Interviewer: What is the target?

Designer: An avian phospholipase A2, from a family of enzymes that cleave phospholipids.

Interviewer: And where is the site?

Designer: On a largely helical surface with adjoining loops. Our binder is a nanobody, numbered sequentially along its chain, as is the target. All structures and binding outcomes here come from computation, with nothing measured.

Interviewer: The target sequence is: MNALLALAILFAWGSSLAGGSLWQLQEVVTKMTGKNAVLNYSSYGCYCGVGGHGQPKDATDRCCQLHDTCYDSLQRYHCNAKKQRYKYSWHSGRLTCNRDSWCAQLSCECDRSLGLCLQRNRRSYNWRYVLYPRCKCR

The starting nanobody is: QVQLQESGGGLVQPGGSLRLSCIASGRTSGLPASGWFRQVPGKERTFVSGISLVEGDTYYVNSVKGRFTISRDRAKNTVYLQMNSLKPEDTAVYYCAARKLFSKDLYWGQGTQVTVSS

Here is the predicted structure of the unmutated complex.
């Protein structure tokens, strides 16, 4: 119930269109980590969620910093990964980015890389950074 | 959009107990997490305890684990911090916080003073 309400709020704040890449980002992270992406990663540390600055708090936060950089790189080539819909397959615990346009494929790879990074760094996840105040990010 | 109000602070002797309350009002649906911070004069606010408002999981810093218990009452939009076996080093202003979705900003209460002294 509350996860559906959080997703509805996400649609209202993140995009006017529910089927974009941000919805798929939530799906990918949730599948790959086993944790609800919105509840666990939407405001973690200094980089997980909207915007970011300062030193990442831990390896989990650094994953999000790298993902932000991945999206920024695509934007330089006129690929808006936040709105780019892509195709992927999920089987045997593995995510595969399917053939598609250049922008879609690379947007998927940014999200896949985030999911893998968060998996590798699951042990660094610390709930004290879920409520980390933005003003401490320097 | 969301207002948080703490209550339950006061003066207590070492070994005593207090129960802090944080009542949320306004647009409170969909807040995923809440927690307690504390601040002594001249130092930064530090995390004390947190609770997932969706999953119910609770989290504590080591210095309060086993002594403090965070809980919630969904019907009253209230988060509690039961503080037992209080020590002088627990003396601080205690702040309630709640997380905004997709924001690094927190909603904060005004704080409630807890003083542990003989």
């Amino acid at each position: 119930m509350n996860a559906l309400l959080a997703l509805a709020i996400l649609f209202a704040w993140g995009s006017s269109l529910a089927g974009g890449s941000l919805w798929q980002l939530q799906e990918v992270v949730t599948k790959m980590t086993g944790k609800n992406a919105v509840l666990n990663y939407s405001s973690y540390g200094c980089y997980c969620g909207v915007g970011g600055h300062g030193q990442p708090k831990d390896a989990t936060d650094r994953c999000c910093q790298l993902h932000d950089t991945c999206y920024d790189s695509l934007q330089r080539y006129h690929c808006n990964a936040k709105k780019q819909r892509y195709k992927y397959s999920w089987h045997s615990g593995r995510l595969t980015c399917n053939r598609d346009s250049w922008c879609a494929q690379l947007s998927c790879e940014c999200d896949r890389s985030l999911g893998l990074c968060l998996q590798r760094n699951r042990r660094s996840y610390n709930w004290r950074y879920v409520l980390y105040p933005r003003c401490k990010c320097r | 959009q969301v207002q948080l109000q703490e209550s339950g602070g006061g003066l207590v002797q070492p070994g005593g107990s207090l129960r802090l309350s944080c009542i949320a009002s306004g647009r409170t649906s969909g807040l995923p997490a809440s927690g307690w911070f504390r601040q002594v004069p001249g130092k930064e606010r530090t995390f004390v305890s947190g609770i997932s408002l969706v999953e119910g999981d609770t989290y504590y810093v080591n210095s309060v684990k086993g002594r403090f218990t965070i809980s919630r009452d969904r019907a009253k939009n209230t988060v509690y911090l039961q503080m037992n076996s209080l020590k002088p080093e627990d003396t601080a202003v205690y702040y309630c916080a709640a997380r905004k979705l997709f924001s690094k900003d927190l909603y904060w209460g005004q704080g409630t003073q807890v003083t542990v002294s003989s």

How do they meet?

Designer: The binder's CDR1 and CDR2 lie against target W127 and L39, while CDR3 reaches S43, L131 and P133, among others. The framework contributes too, including a salt bridge from binder E44 to target K136. Each trial mutates the best design so far, called the template, and is compared with it.

Interviewer: The first trial combines S34P, I51R and L101F. Is predicted binding up, down or flat?

Designer: Down, sharply. In the template, binder S34 in CDR1 and I51 in CDR2 graze target W127, and L101 in CDR3 rests on target I9. The variant has no reliable pose. Proline might distort the backbone, or arginine might bury a charge, but no single mutation can be blamed.

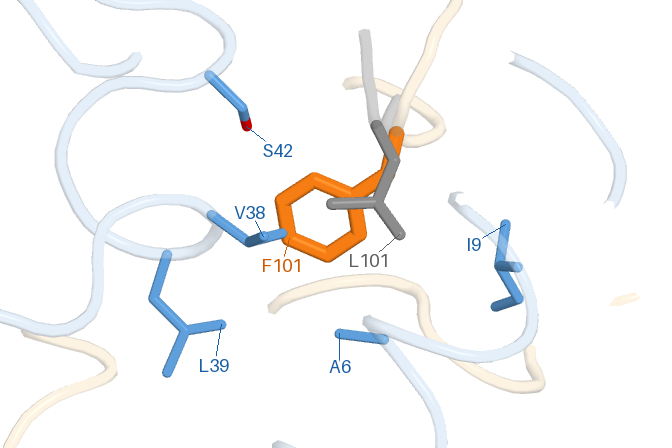
Binder L101F overlaid on the template's pose near target I9, V38 and L39, with the old side chain gray, the new one orange and target residues blue. Throughout, dashed lines are the polar contacts of just the one model drawn; the description keeps to bonds found in a majority of the models.

Interviewer: Take P32F, L53N and Y59W together. Does that variant retain less predicted affinity than the template?

Designer: No, it holds more, and becomes the template. In CDR1, P32 only brushed target L39, whereas F32 lies against both L39 and V130, a natural setting for a hydrophobic ring. In CDR2, position 53 makes no lasting contact either way, and W59 sits on target W127 as tyrosine did. Binder K104 stops packing against target R134. F32 is a plausible source of the gain, though this trial cannot isolate it.

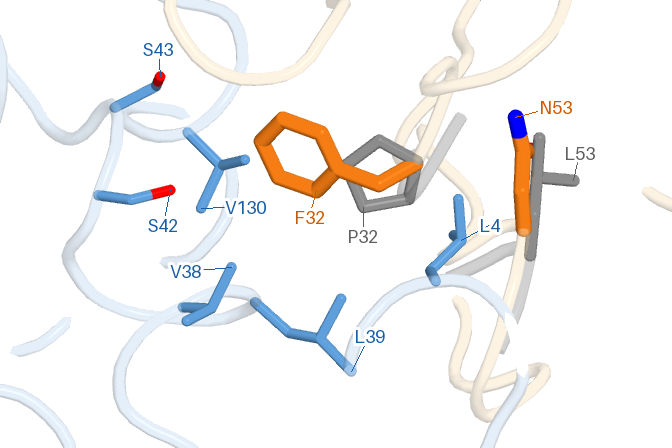
Binder P32F and L53N, with target residues including L39, S43 and V130.

Interviewer: Does S52L raise, lower or preserve predicted binding?

Designer: It lowers it greatly. Binder S52, in CDR2, just touches target W127, and with leucine no dependable pose emerges. A light contact need not mean spare room: I suspect the larger side chain crowds W127 or its own loop.

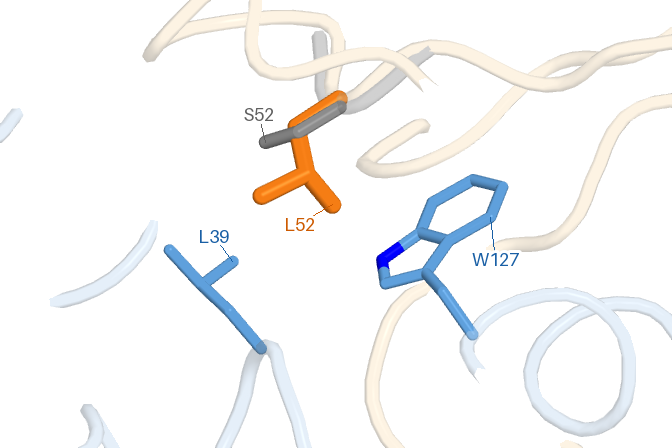
Binder S52L superimposed on the template's pose, beside target L39 and W127.

Interviewer: Is F102G expected to make a weaker binder?

Designer: Not weaker; stronger, in fact, so it is carried forward. In this template, F102 in CDR3 lies against target A8 and F11. Glycine only skims A8, A12 and V50, and binder R99 now sits near the similarly charged target R134. Those contacts don't explain the gain. Perhaps losing the ring lets the loop settle more comfortably.

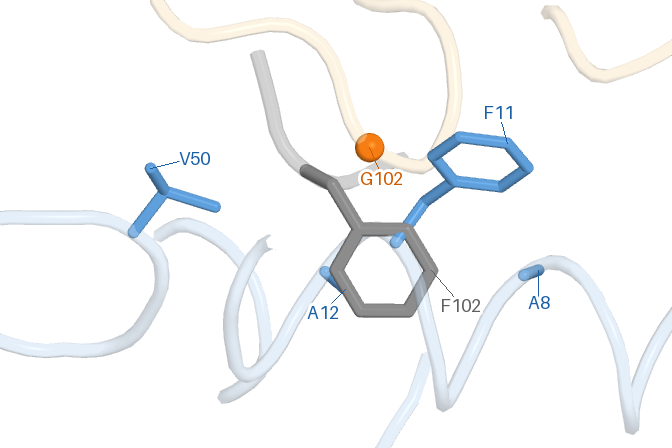
Binder F102G with target A8, F11, A12 and V50.

Interviewer: Is the version with A33L, W59V and R99W a better binder in the predictions?

Designer: No, a far poorer one, with no trustworthy pose. In the template, binder A33 and W59 both contact target W127, while R99 in CDR3 hydrogen-bonds to target S43 and the backbone of V130 and Y132. The mutations add bulk at 33, remove the ring at 59 and replace a versatile hydrogen-bond donor at 99. Any of these could be responsible.

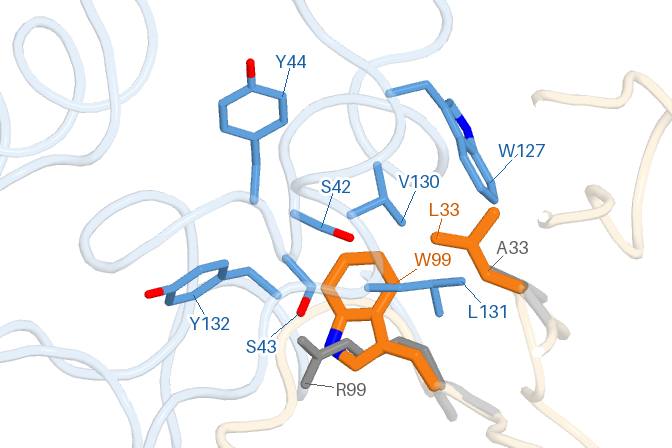
Binder R99W and A33L overlaid on the template's pose, near target S43, W127, V130 and Y132.

Interviewer: What about I51L, L101Y and G102A: is modelled binding better or worse?

Designer: Much worse. In the template, binder I51 is at the edge of target W127, L101 rests on A8, and G102 lightly meets A8, A12 and V50. The variant cannot be placed with confidence. Tyrosine may suit that nonpolar helix face poorly, or alanine may restrict the loop, but their effects can't be separated from I51L.

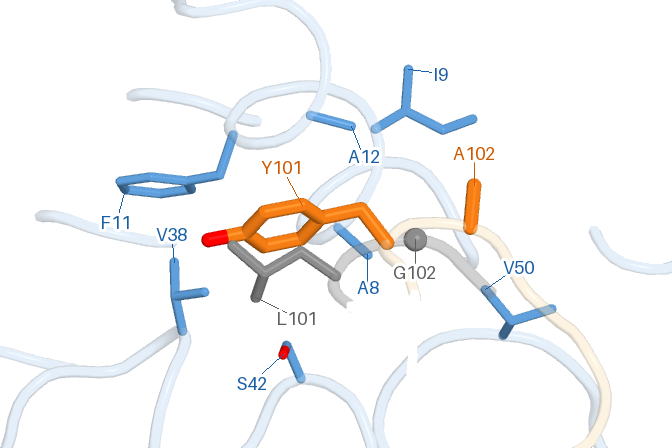
Binder L101Y and G102A, with target residues including A8, A12 and V50.

Interviewer: With S52Y, L101M and L106I, does predicted binding go up, go down or stay flat?

Designer: Down, a long way, and no reliable pose remains. Binder S52 was grazing target W127, L101 was on A8, and L106 in CDR3 was against L131 and P133. Since leucine alone was costly at 52, tyrosine there is a reasonable suspect, though the two milder mutations aren't cleared.

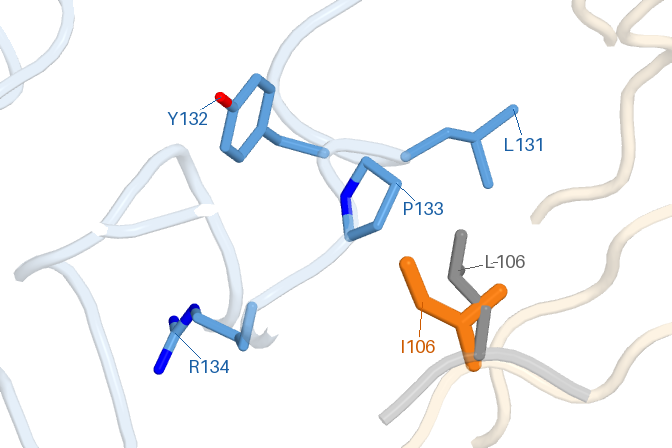
Binder L106I superimposed on the template's pose, beside target L131, Y132, P133 and R134.

Interviewer: Does W59L retain less computed affinity than the template?

Designer: Yes, far less. Binder W59 lies against target W127, and the leucine variant finds no convincing pose. Both tyrosine and tryptophan have supported that contact, so I infer that it needs a broad aromatic face, and hydrophobicity alone is not enough.

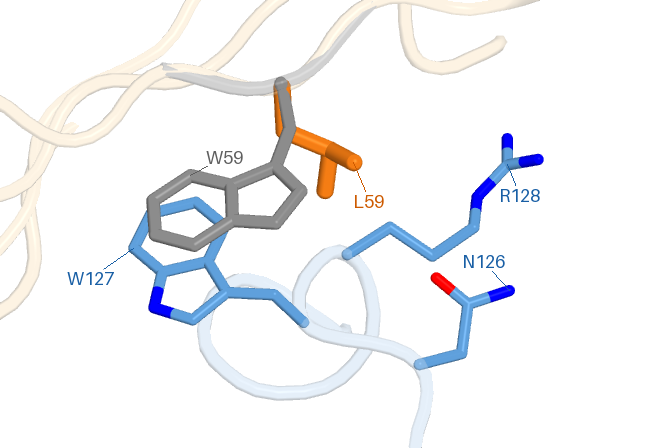
Binder W59L overlaid on the template's pose, with target N126, W127 and R128.

Interviewer: Would D105H be expected to raise, lower or preserve binding?

Designer: Lower it. Binder D105, in CDR3, makes only glancing contact with target R134, and histidine keeps no consistent contact at all. Binder R99 also loses its hydrogen bond to target S43. The aspartate's negative charge may help where R99 and R134 bring positive charges together.

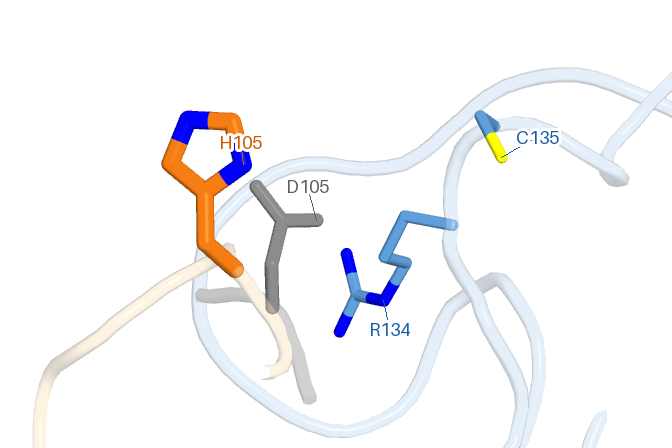
Binder D105H with target R134 and C135.

Interviewer: Does G50L weaken predicted binding?

Designer: Yes, severely. Binder G50, in CDR2, just reaches target W127 and L131, and with leucine the pose becomes uncertain. Having no side chain there probably leaves the space those target residues need.

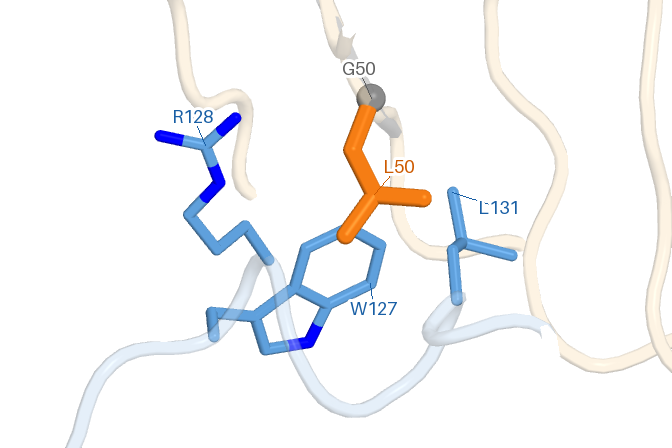
Binder G50L superimposed on the template's pose, near target W127, R128 and L131.

Interviewer: Is the W59Y version predicted to be a better binder than the template?

Designer: Yes, it's the better binder and the new template. This restores the starting residue, and either ring sits on target W127, so the contacts don't explain the preference. Tyrosine may simply fit more neatly. It also suggests that Y59W was a passenger in the earlier gain, although position 102 has changed since.

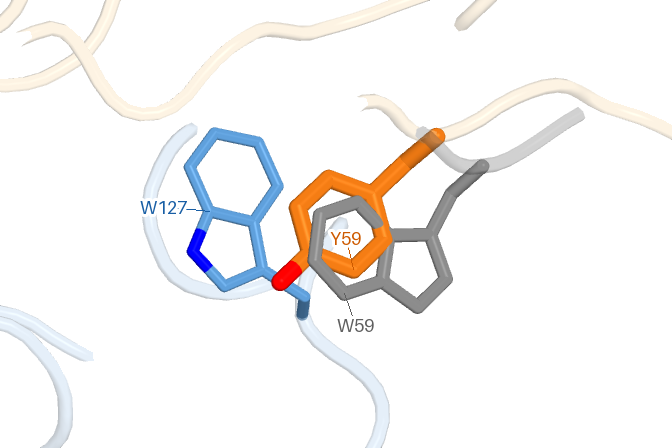
Binder W59Y beside target W127.

Interviewer: Does S52D bind better or worse in the predictions?

Designer: Worse; binding drops steeply, without a credible pose. Serine's light touch on target W127 gives way to a somewhat larger, charged group, which may be costly to bury beside an aromatic ring. With the leucine and tyrosine variants also faring badly, position 52 seems to favor something small and neutral.

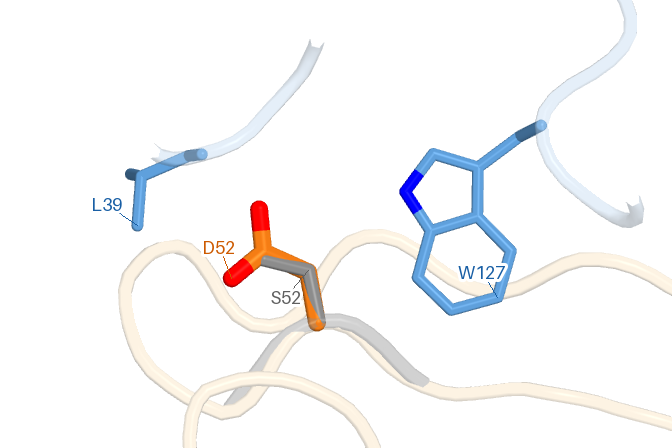
Binder S52D overlaid on the template's pose, with target L39 and W127.

Interviewer: For R99K, is computed binding up, down or flat?

Designer: Down. Lysine still lies against target S43 and hydrogen-bonds to it and to the V130 backbone, but it loses the bond to the Y132 backbone. Shedding the close approach to positively charged target R134 evidently doesn't compensate. Arginine's branched tip can probably bridge more acceptors than lysine's single amine.

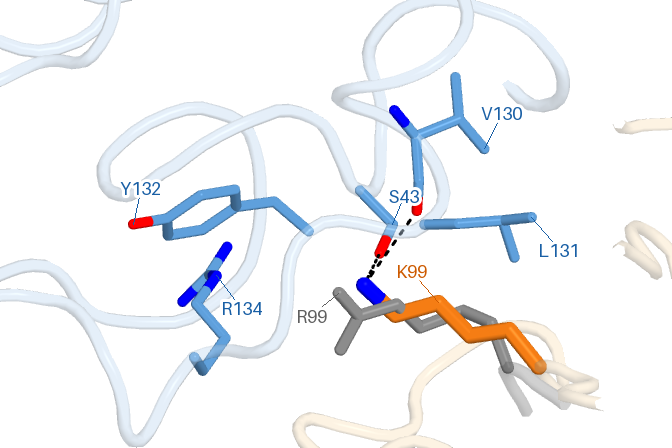
Binder R99K with target S43, V130, L131, Y132 and R134.

Interviewer: Does R99H retain less predicted affinity than the template?

Designer: Yes, much less. The bonds to target S43, V130 and Y132 disappear, and the nanobody takes a different pose, with H99 resting on and hydrogen-bonding to target Y77. Histidine is likely too short to span the original partners. A new contact in a displaced pose is no sign of improvement.

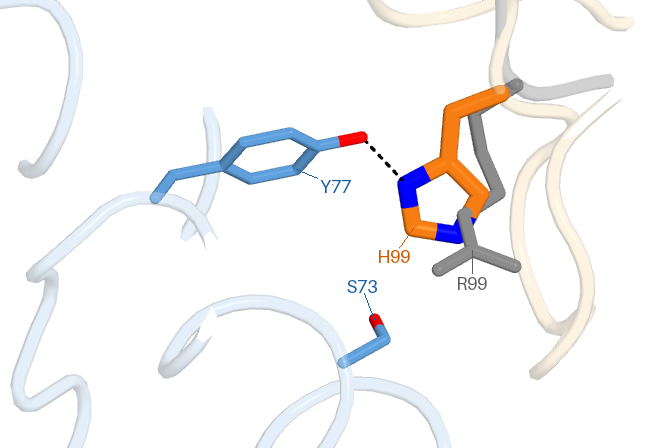
Binder R99H near target S73 and Y77, with the template laid onto the variant's pose.

Interviewer: Does F32V raise, lower or preserve modelled binding?

Designer: It lowers it. Valine keeps the contact with target L39 but no longer reaches V130, and a new contact between binder L101 and target V38 doesn't make up the difference. This single mutation supports the idea that phenylalanine helps by spanning L39 and V130.

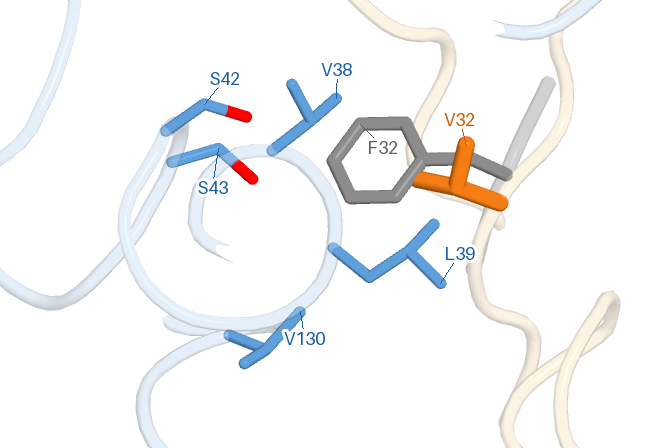
Binder F32V with target residues including V38, L39 and V130.

Interviewer: Which design is best overall?

Designer: The template from trial 11, carrying P32F, L53N and F102G, with Y59 as at the start. It is predicted to bind far better than the starting nanobody, and its interface is modelled with confidence.

Its sequence is: QVQLQESGGGLVQPGGSLRLSCIASGRTSGLFASGWFRQVPGKERTFVSGISNVEGDTYYVNSVKGRFTISRDRAKNTVYLQMNSLKPEDTAVYYCAARKLGSKDLYWGQGTQVTVSS

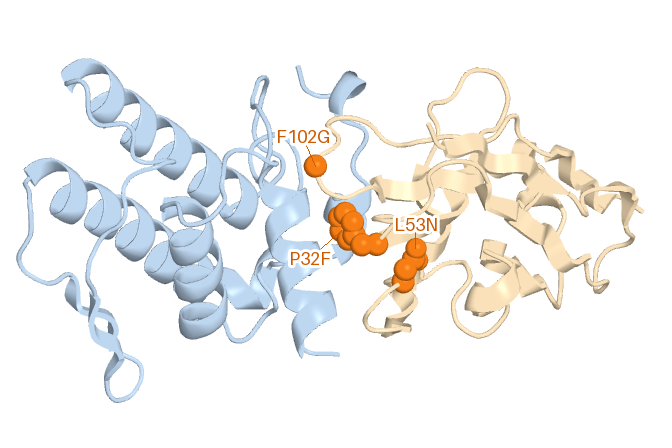
The whole final complex, with the target pale blue, the binder pale orange and side chains that differ from the start as orange spheres.

Interviewer: So what does this target want from a binder?

Designer: The predictions favor an aromatic residue at binder 59 against target W127, tyrosine above tryptophan, and a large hydrophobic one at 32 to cover target L39 and V130. They favor arginine at 99, linking target S43 to the backbone of V130 and Y132, along with aspartate at 105 and glycine over phenylalanine at 102.

Other contacts support the modelled interface without having been tested alone. Binder A33, F37 and L106 meet target L131, binder L106 and W108 cover P133, and binder L101 rests on A8 and A12. Binder V54 and E55 flank target L39, while binder E44 and R45 hold K136.

The predictions argue against bulk at binder 50, bulk or negative charge at 52, losing the ring at 59, and shorter side chains at 32 or 99. Around target W127 especially, a residue that hardly makes contact may be valuable because it is small.